# Editing a helical minibinder against a RES domain-containing protein

The starting design was a three-helix, 93-residue minibinder modelled against a RES domain-containing protein from Alphaproteobacteria. All structures and binding effects described here were computed by a prediction model, not measured in a laboratory.

Target sequence: MIEGPRDHTLIDALEGLATQAYEGRLWRVTRDGRDPTLFFAGGNRWDDGTFEVLYTSMSREGALAEMHYHVARGQPIAPSKIKYRLHELQVKIDGVLDLTDMSFLAGLGIDPATYGKLPYLKREGEYEACQKIGEAAHFLGSEDEADPSALLVPNARHDGSNMVIFGDYVSFEAVDHVKDHGVIDWTKI

Starting design: SREARRAARAAEYSHDSPEDQRLMKEADEPYIEFAELLGEARQLAKQAKALPEGSEEQRRVMAELAVVAAQVAERDEALKQVRKEQKRRYRAQ

Computed backbone of the complex, before any changes:
């Protein structure tokens, strides 16, 4: 069992992984009027809220699938008043830590059978293992290309991957907003 | 909030030595300042990119960015030293 983000088993496992570079497109859905390039410490699946991150998807479909799930199965919100926009970003990241192997993640305490599948009310228990992994990777990180500056993780709602970028380890020019694809029409998804 | 999550992290490691607790607190304050300056630099870079190349306004924004970027670099170096020491102590356990 992983006791915390400084657990020796967790740290040793992450240190055994090589990083890789990524230069290319990423996708992000935001509420209308929000800056899609803003790093934030929100305490979501892979961050414990003590460091700033940017959540993106490696594909348009992946970004849409995740937000569609939250819109359709989240809190009762007046949908006609809340608009979401799809954004295309260009990034250059030197230290991507590939965490897409579910067998590897299972060894660190993630339950493959329930990843992304637990009801909304139970998601906090699921997030605990992910957040410990994210904090451990952030502890190991730096701007050095051999250290983590982003995580590549399985998308919970789509066959694909997400990129979680550590704001303090990438240059202020690492993320560009390339295109605003406009308000999402969920009826055509 | 960031403060609430920082407190929860500190509680999780409440049995750390006094030196480790000092290093944790030292990292938190420089990180907040670094993150704020980094965010400002990002906004200035975005503004400069949106302005006509060579314009007086672009030059003024670029000059402001250079000042903030220097502050970012200074805070980044300080933060790196604190984090390097944290990693050193972790590995010595």

Binder helix 1 lay along the target loop bearing Gly49, Thr50 and Glu52. Helices 2 and 3 together surrounded target Phe172, and the far end of helix 3 reached target His8, Ile11 and Phe139. Several binder lysines and arginines paired with acidic target residues. Each variant was made by editing the parent sequence, meaning the best binder up to that point.

## 1. Arg2→Thr, Leu38→Tyr, Lys49→Tyr

With Arg2→Thr in helix 1 and Leu38→Tyr and Lys49→Tyr in helix 2, predicted affinity decreased sharply. Arg2 and Lys49 had formed salt bridges with target Glu52 and Asp176, while Leu38 had rested against target Phe172. The variant could not be placed reliably on the target, so lost charge pairing and crowding are only possible causes.

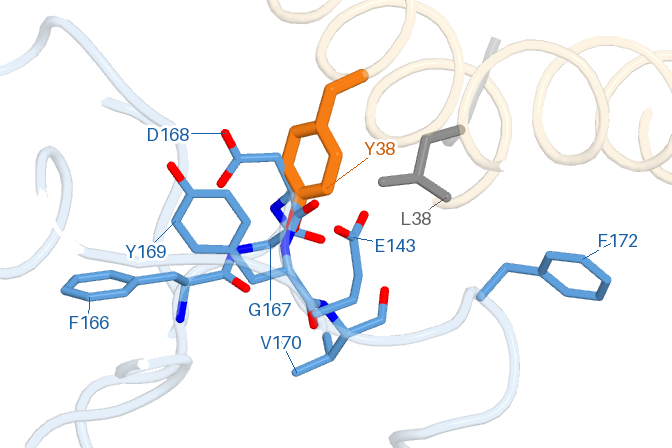
Leu38→Tyr overlaid on the parent's pose near target Asp168 and Phe172, with the old side chain gray, the new one orange and target residues blue. The close-ups each come from a single predicted structure, whose polar contacts are dashed; the text follows the consensus of the predictions, so the two can differ.

## 2. Phe34→Leu

Phe34→Leu in helix 2 left computed binding about level and was not kept. The phenylalanine ring had lain against target Asp168, which the smaller leucine only grazed. Binder Leu38 switched from target Phe172 to Asp168, and binder Tyr31 gained contacts with target His138 and Tyr169 but lost a hydrogen bond. Gains and losses may have cancelled.

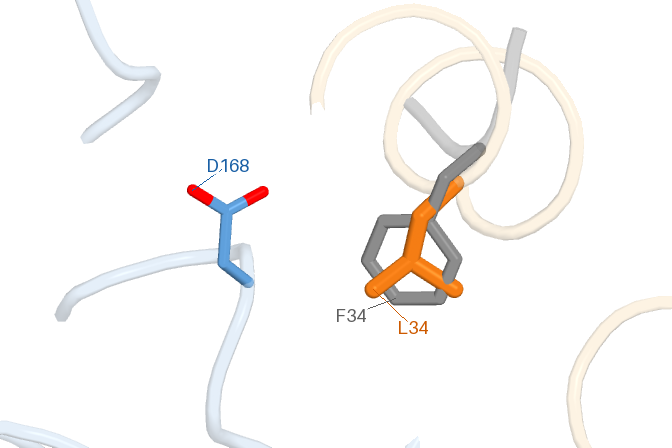
Phe34→Leu beside target Asp168.

## 3. Gln43→Tyr, Leu65→Tyr, Arg91→Asn

Combining Gln43→Tyr in helix 2 with Leu65→Tyr and Arg91→Asn in helix 3 sent computed binding far down, leaving no dependable model of the complex. Gln43 had hydrogen-bonded to target Asp35, Leu65 had touched target Phe172, and Arg91 had paired with target Glu15. The bulky rings or the lost charge could have been responsible.

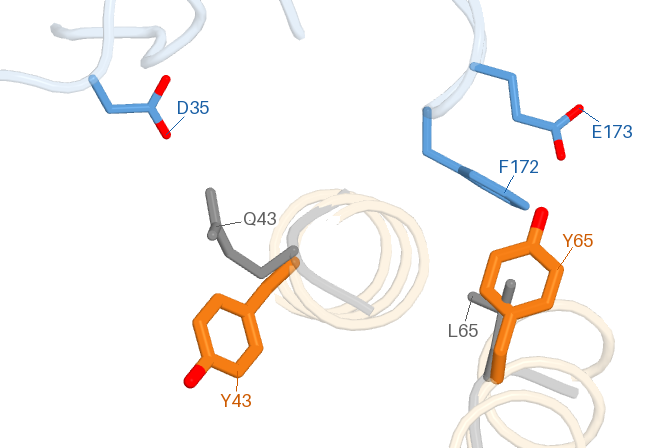
Gln43→Tyr and Leu65→Tyr on the parent's pose, with target Asp35, Phe172 and Glu173.

## 4. Arg5→His, Arg9→Asn, Leu65→Trp

Arg5→His and Arg9→Asn in helix 1, together with Leu65→Trp, greatly decreased predicted affinity. Arg5 had hydrogen-bonded to the backbone of target Gly42, and Arg9 had paired with target Glu135. Shorter side chains may have missed those partners, or tryptophan may have crowded target Phe172, but the binder's position was too uncertain to tell.

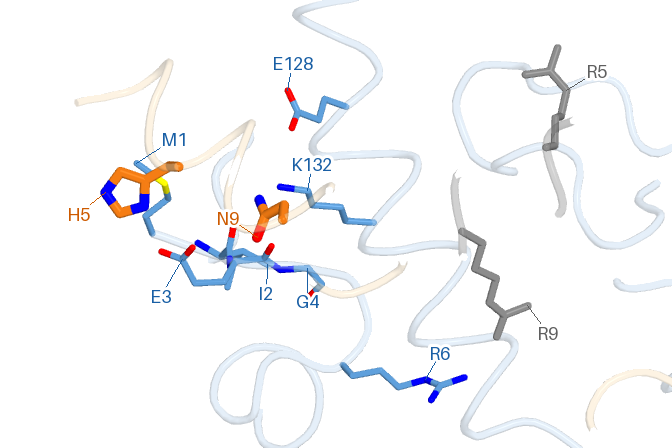
Arg5→His and Arg9→Asn on the parent's pose, near target Arg6, Glu128 and Lys132.

## 5. Ala45→Leu

Ala45→Leu in helix 2 greatly increased predicted affinity, and this variant became the parent sequence. Alanine had touched only target Phe172, whereas leucine also reached target Glu173. The binder shifted, losing contacts from Arg2 and Arg5 to target Glu52 and Gly49. The larger nonpolar side chain probably buried enough surface around the aromatic ring to outweigh those losses.

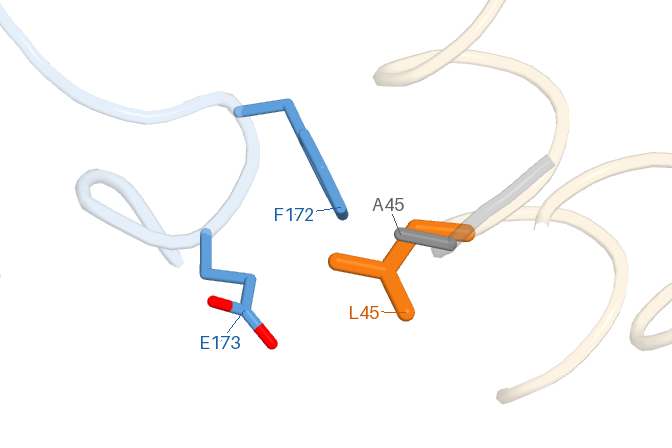
Ala45→Leu beside target Phe172 and Glu173.

## 6. Arg9→Lys, Leu38→Glu, Gln43→Phe

After Arg9→Lys, Leu38→Glu and Gln43→Phe, computed binding went down steeply, and no trustworthy arrangement emerged. Arg9 had no stable partner in this parent. Glutamate put a charge where Leu38 had met hydrophobic target Phe172, and phenylalanine could not reproduce Gln43's hydrogen bond to target Asp35. Either could have been costly.

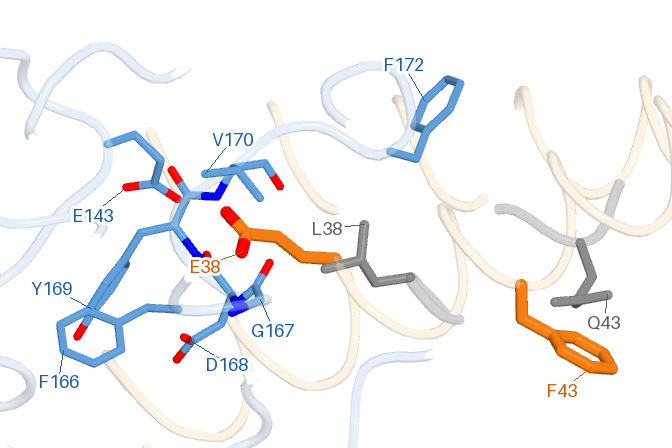
Leu38→Glu and Gln43→Phe on the parent's pose, with target Glu143, Asp168 and Phe172.

## 7. Arg5→Ala, Asp16→Leu, Ala35→Val

Arg5→Ala, Asp16→Leu in the loop after helix 1, and Ala35→Val in helix 2 increased predicted affinity, and all were carried forward. The binder shifted again, with Ala5 settling against target Gly49. Val35 pressed on target Glu52, which alanine had scarcely reached, while position 16 had no consistent contact before or after. Closer packing along this target loop may explain the gain, although no edit was tested alone.

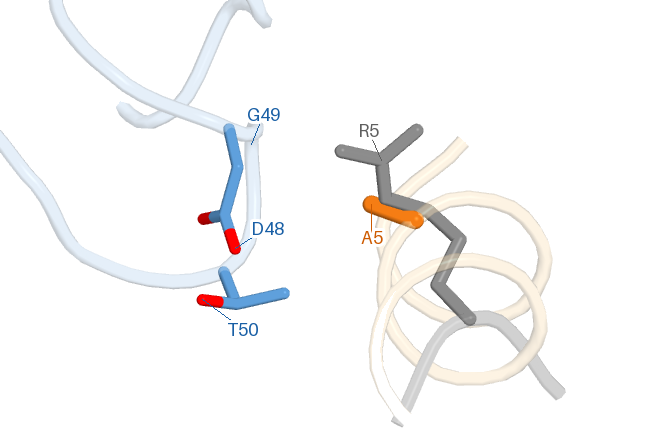
Arg5→Ala beside target Asp48, Gly49 and Thr50.

## 8. Arg9→Tyr, Arg42→Val, Leu65→Val

The variant carrying Arg9→Tyr, Arg42→Val and Leu65→Val showed a large decrease in predicted affinity and no settled placement. Arg42, in helix 2, had lain against target Phe39 and Phe172 and hydrogen-bonded to the target backbone at Gly167, Val170 and Ser171, which valine's side chain cannot do. Losing Arg9's salt bridges to target Asp48 and Glu135, or shortening Leu65 beside target Phe172, may also have mattered.

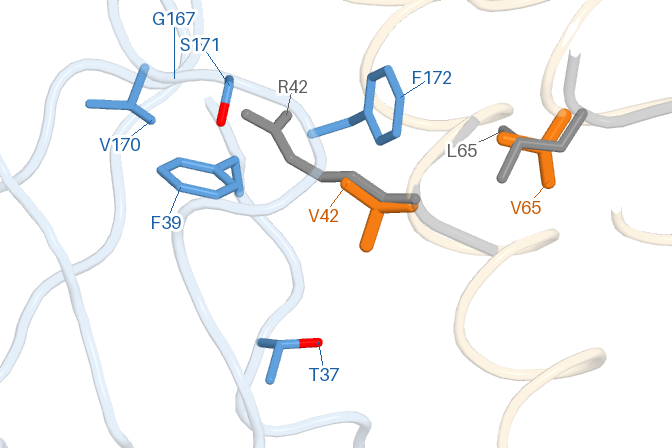
Arg42→Val and Leu65→Val on the parent's pose, with target Phe39, Gly167 and Phe172.

## 9. Tyr13→Gln, Tyr90→Ser

Tyr13→Gln in helix 1 and Tyr90→Ser in helix 3 brought computed binding far down, and the complex became uncertain. Tyr13 had contacted target Pro5 and Arg6. Tyr90 had nestled among target Arg6, His8, Ile11 and Phe139, hydrogen-bonding to the histidine. Both edits removed broad aromatic surfaces that smaller polar groups probably could not replace.

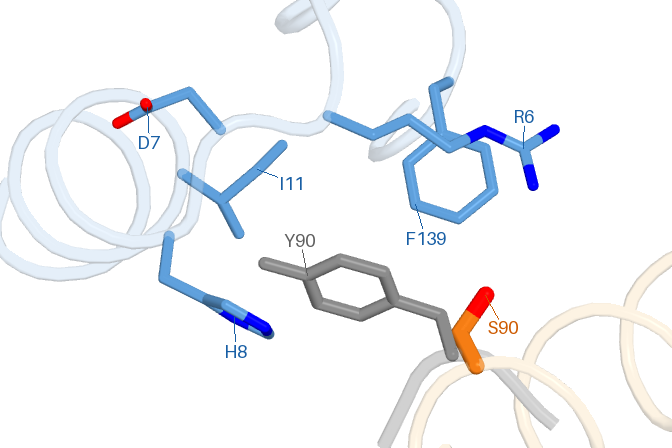
Tyr90→Ser on the parent's pose, among target Arg6, His8, Ile11 and Phe139.

## 10. Tyr90→Asn

On its own, Tyr90→Asn decreased predicted affinity sharply and left the binder without a reliable position. Asparagine can form hydrogen bonds, but it likely lacked both the reach to target His8 and the surface to cover target Ile11 and Phe139.

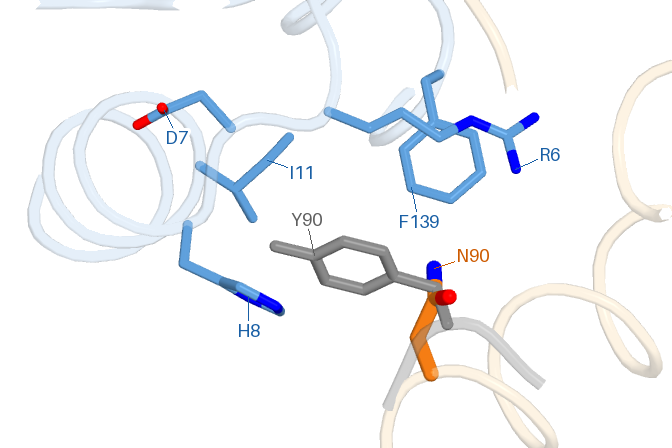
Tyr90→Asn on the parent's pose, near target His8, Ile11 and Phe139.

## 11. Arg42→Asn, Gln86→Trp

When Arg42→Asn was paired with Gln86→Trp in helix 3, computed binding went down heavily. Asparagine may have been too short for Arg42's hydrogen bonds to the target backbone. Gln86 had only brushed target Arg6 and Phe139, where tryptophan could have been too bulky. No credible complex was available to distinguish these explanations.

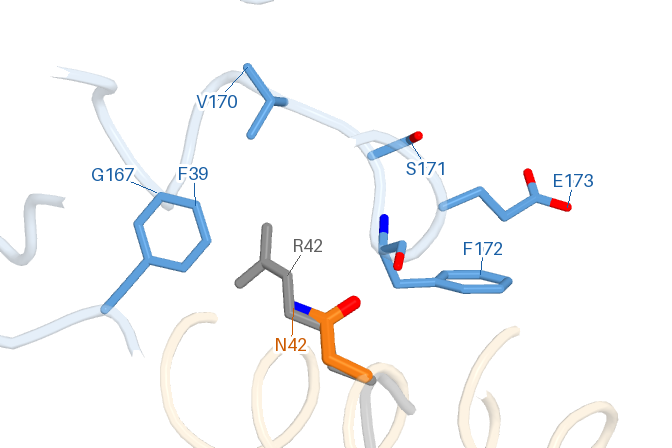
Arg42→Asn on the parent's pose, with target Phe39, Gly167, Val170 and Phe172.

## 12. Arg9→Tyr, Tyr90→Ser

Arg9→Tyr with Tyr90→Ser produced a large decrease in predicted affinity and an ill-defined complex. The first edit removed the charge that had paired with target Asp48 and Glu135, and the second removed the ring beside target Ile11 and Phe139. Variant 10 suggests that losing the ring could have sufficed.

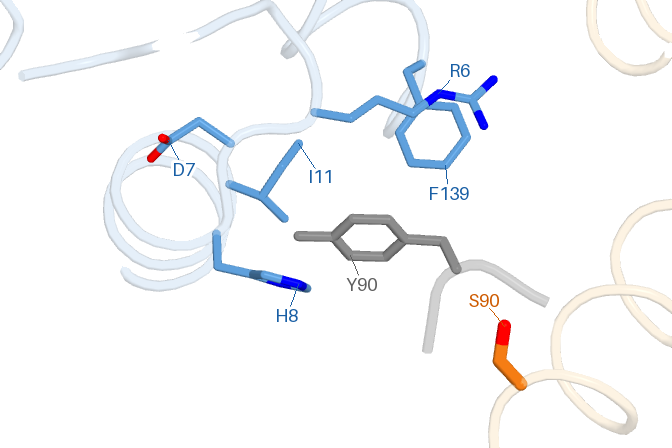
Tyr90→Ser overlaid on the parent's pose beside target His8, Ile11 and Phe139.

## 13. Tyr90→Gln

With Tyr90→Gln alone, computed binding went far down, and the binder's placement was again doubtful. Glutamine is longer than asparagine, yet it too failed to replace tyrosine among target His8, Ile11 and Phe139. This patch appeared to need more than hydrogen-bonding capacity.

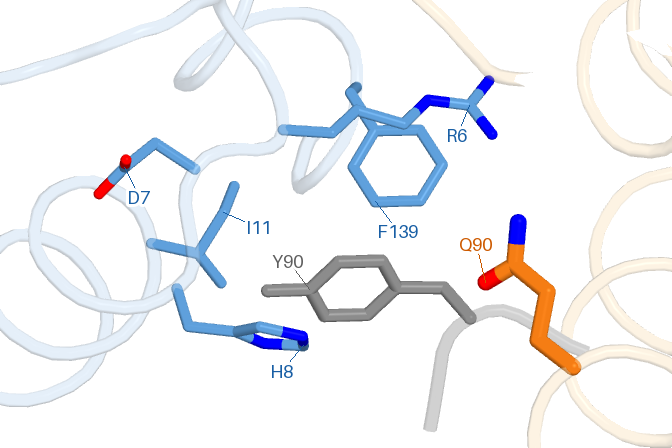
Tyr90→Gln on the parent's pose, among target Arg6, His8, Ile11 and Phe139.

## 14. Arg2→Leu, Phe34→Leu

With Arg2→Leu and Phe34→Leu, computed binding went up, and both edits entered the parent sequence. Position 2 traded a salt bridge with target Glu52, present again in this parent, for packing against target Thr50. Leu34 again only skimmed target Asp168. Binder Arg6 and His15 gained hydrogen bonds to the target backbone at Thr50 and Pro5, while binder Leu38 lost touch with target Phe172 and binder Arg42 lost its bond to target Val170. A better seating of helix 1 is plausible, but Arg2→Leu was never tested alone.

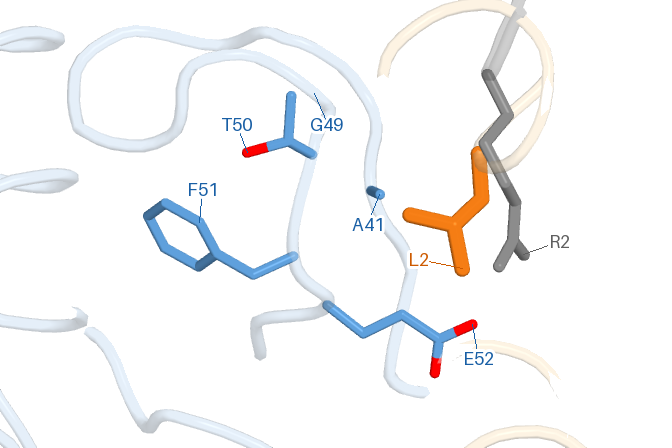
Arg2→Leu beside target Thr50, Phe51 and Glu52.

## 15. Arg9→Ser, Gln43→Asp, Leu65→Arg

Arg9→Ser, Gln43→Asp and Leu65→Arg decreased predicted affinity greatly, with no convincing bound structure. Arg9 had rested on target Thr50. Aspartate may have repelled target Asp35, Gln43's former partner, and arginine probably suited target Phe172 less well than Leu65 had.

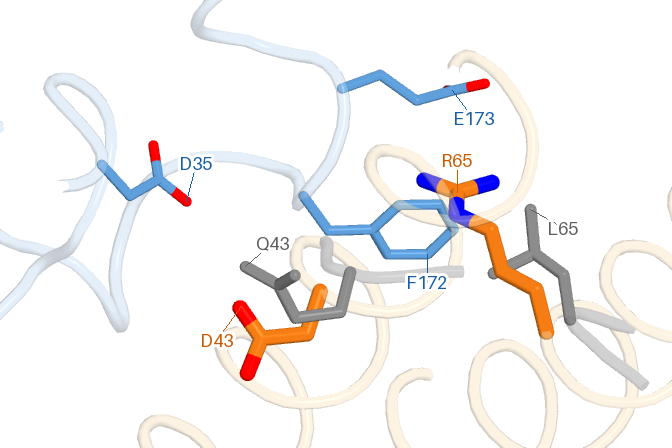
Leu65→Arg and Gln43→Asp on the parent's pose, with target Asp35, Phe172 and Glu173.

## The overall best design and what the target wants

Variant 14 was the best design, with predicted affinity far above that of the start. It carried Arg2→Leu, Arg5→Ala, Asp16→Leu, Phe34→Leu, Ala35→Val and Ala45→Leu.

Final design: SLEAARAARAAEYSHLSPEDQRLMKEADEPYIELVELLGEARQLLKQAKALPEGSEEQRRVMAELAVVAAQVAERDEALKQVRKEQKRRYRAQ

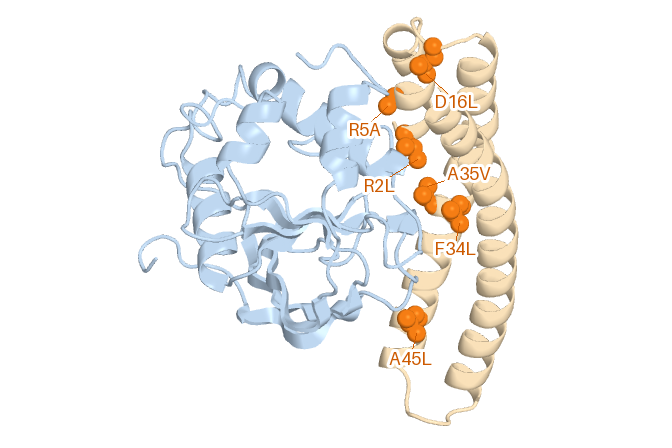
The final complex, with the target pale blue, the binder pale orange and side chains that differ from the start as orange spheres.

The predictions favored a nonpolar cradle for target Phe172, built from binder Ala41, Leu45, Leu65 and Ala69, with leucine much preferred to alanine at position 45. They also favored binder Tyr90 against target His8, Ile11 and Phe139. Positions 45 and 90 had the firmest evidence, because single edits isolated them. Grouped edits supported nonpolar binder Leu2, Ala5 and Val35 along the target loop from Gly49 to Glu52.

The favored design also retained binder Arg42 against the target backbone, a neutral hydrogen-bonding Gln43 facing target Asp35, and positive binder Lys46, Lys49, Lys80, Arg83 and Arg91 opposite acidic target residues. The predictions argued most clearly against smaller polar replacements for Tyr90. Less directly, since these edits always came with others, they argued against shortening Arg42, replacing Arg9 or Gln43, and putting aromatic or charged side chains at binder positions 38 and 65.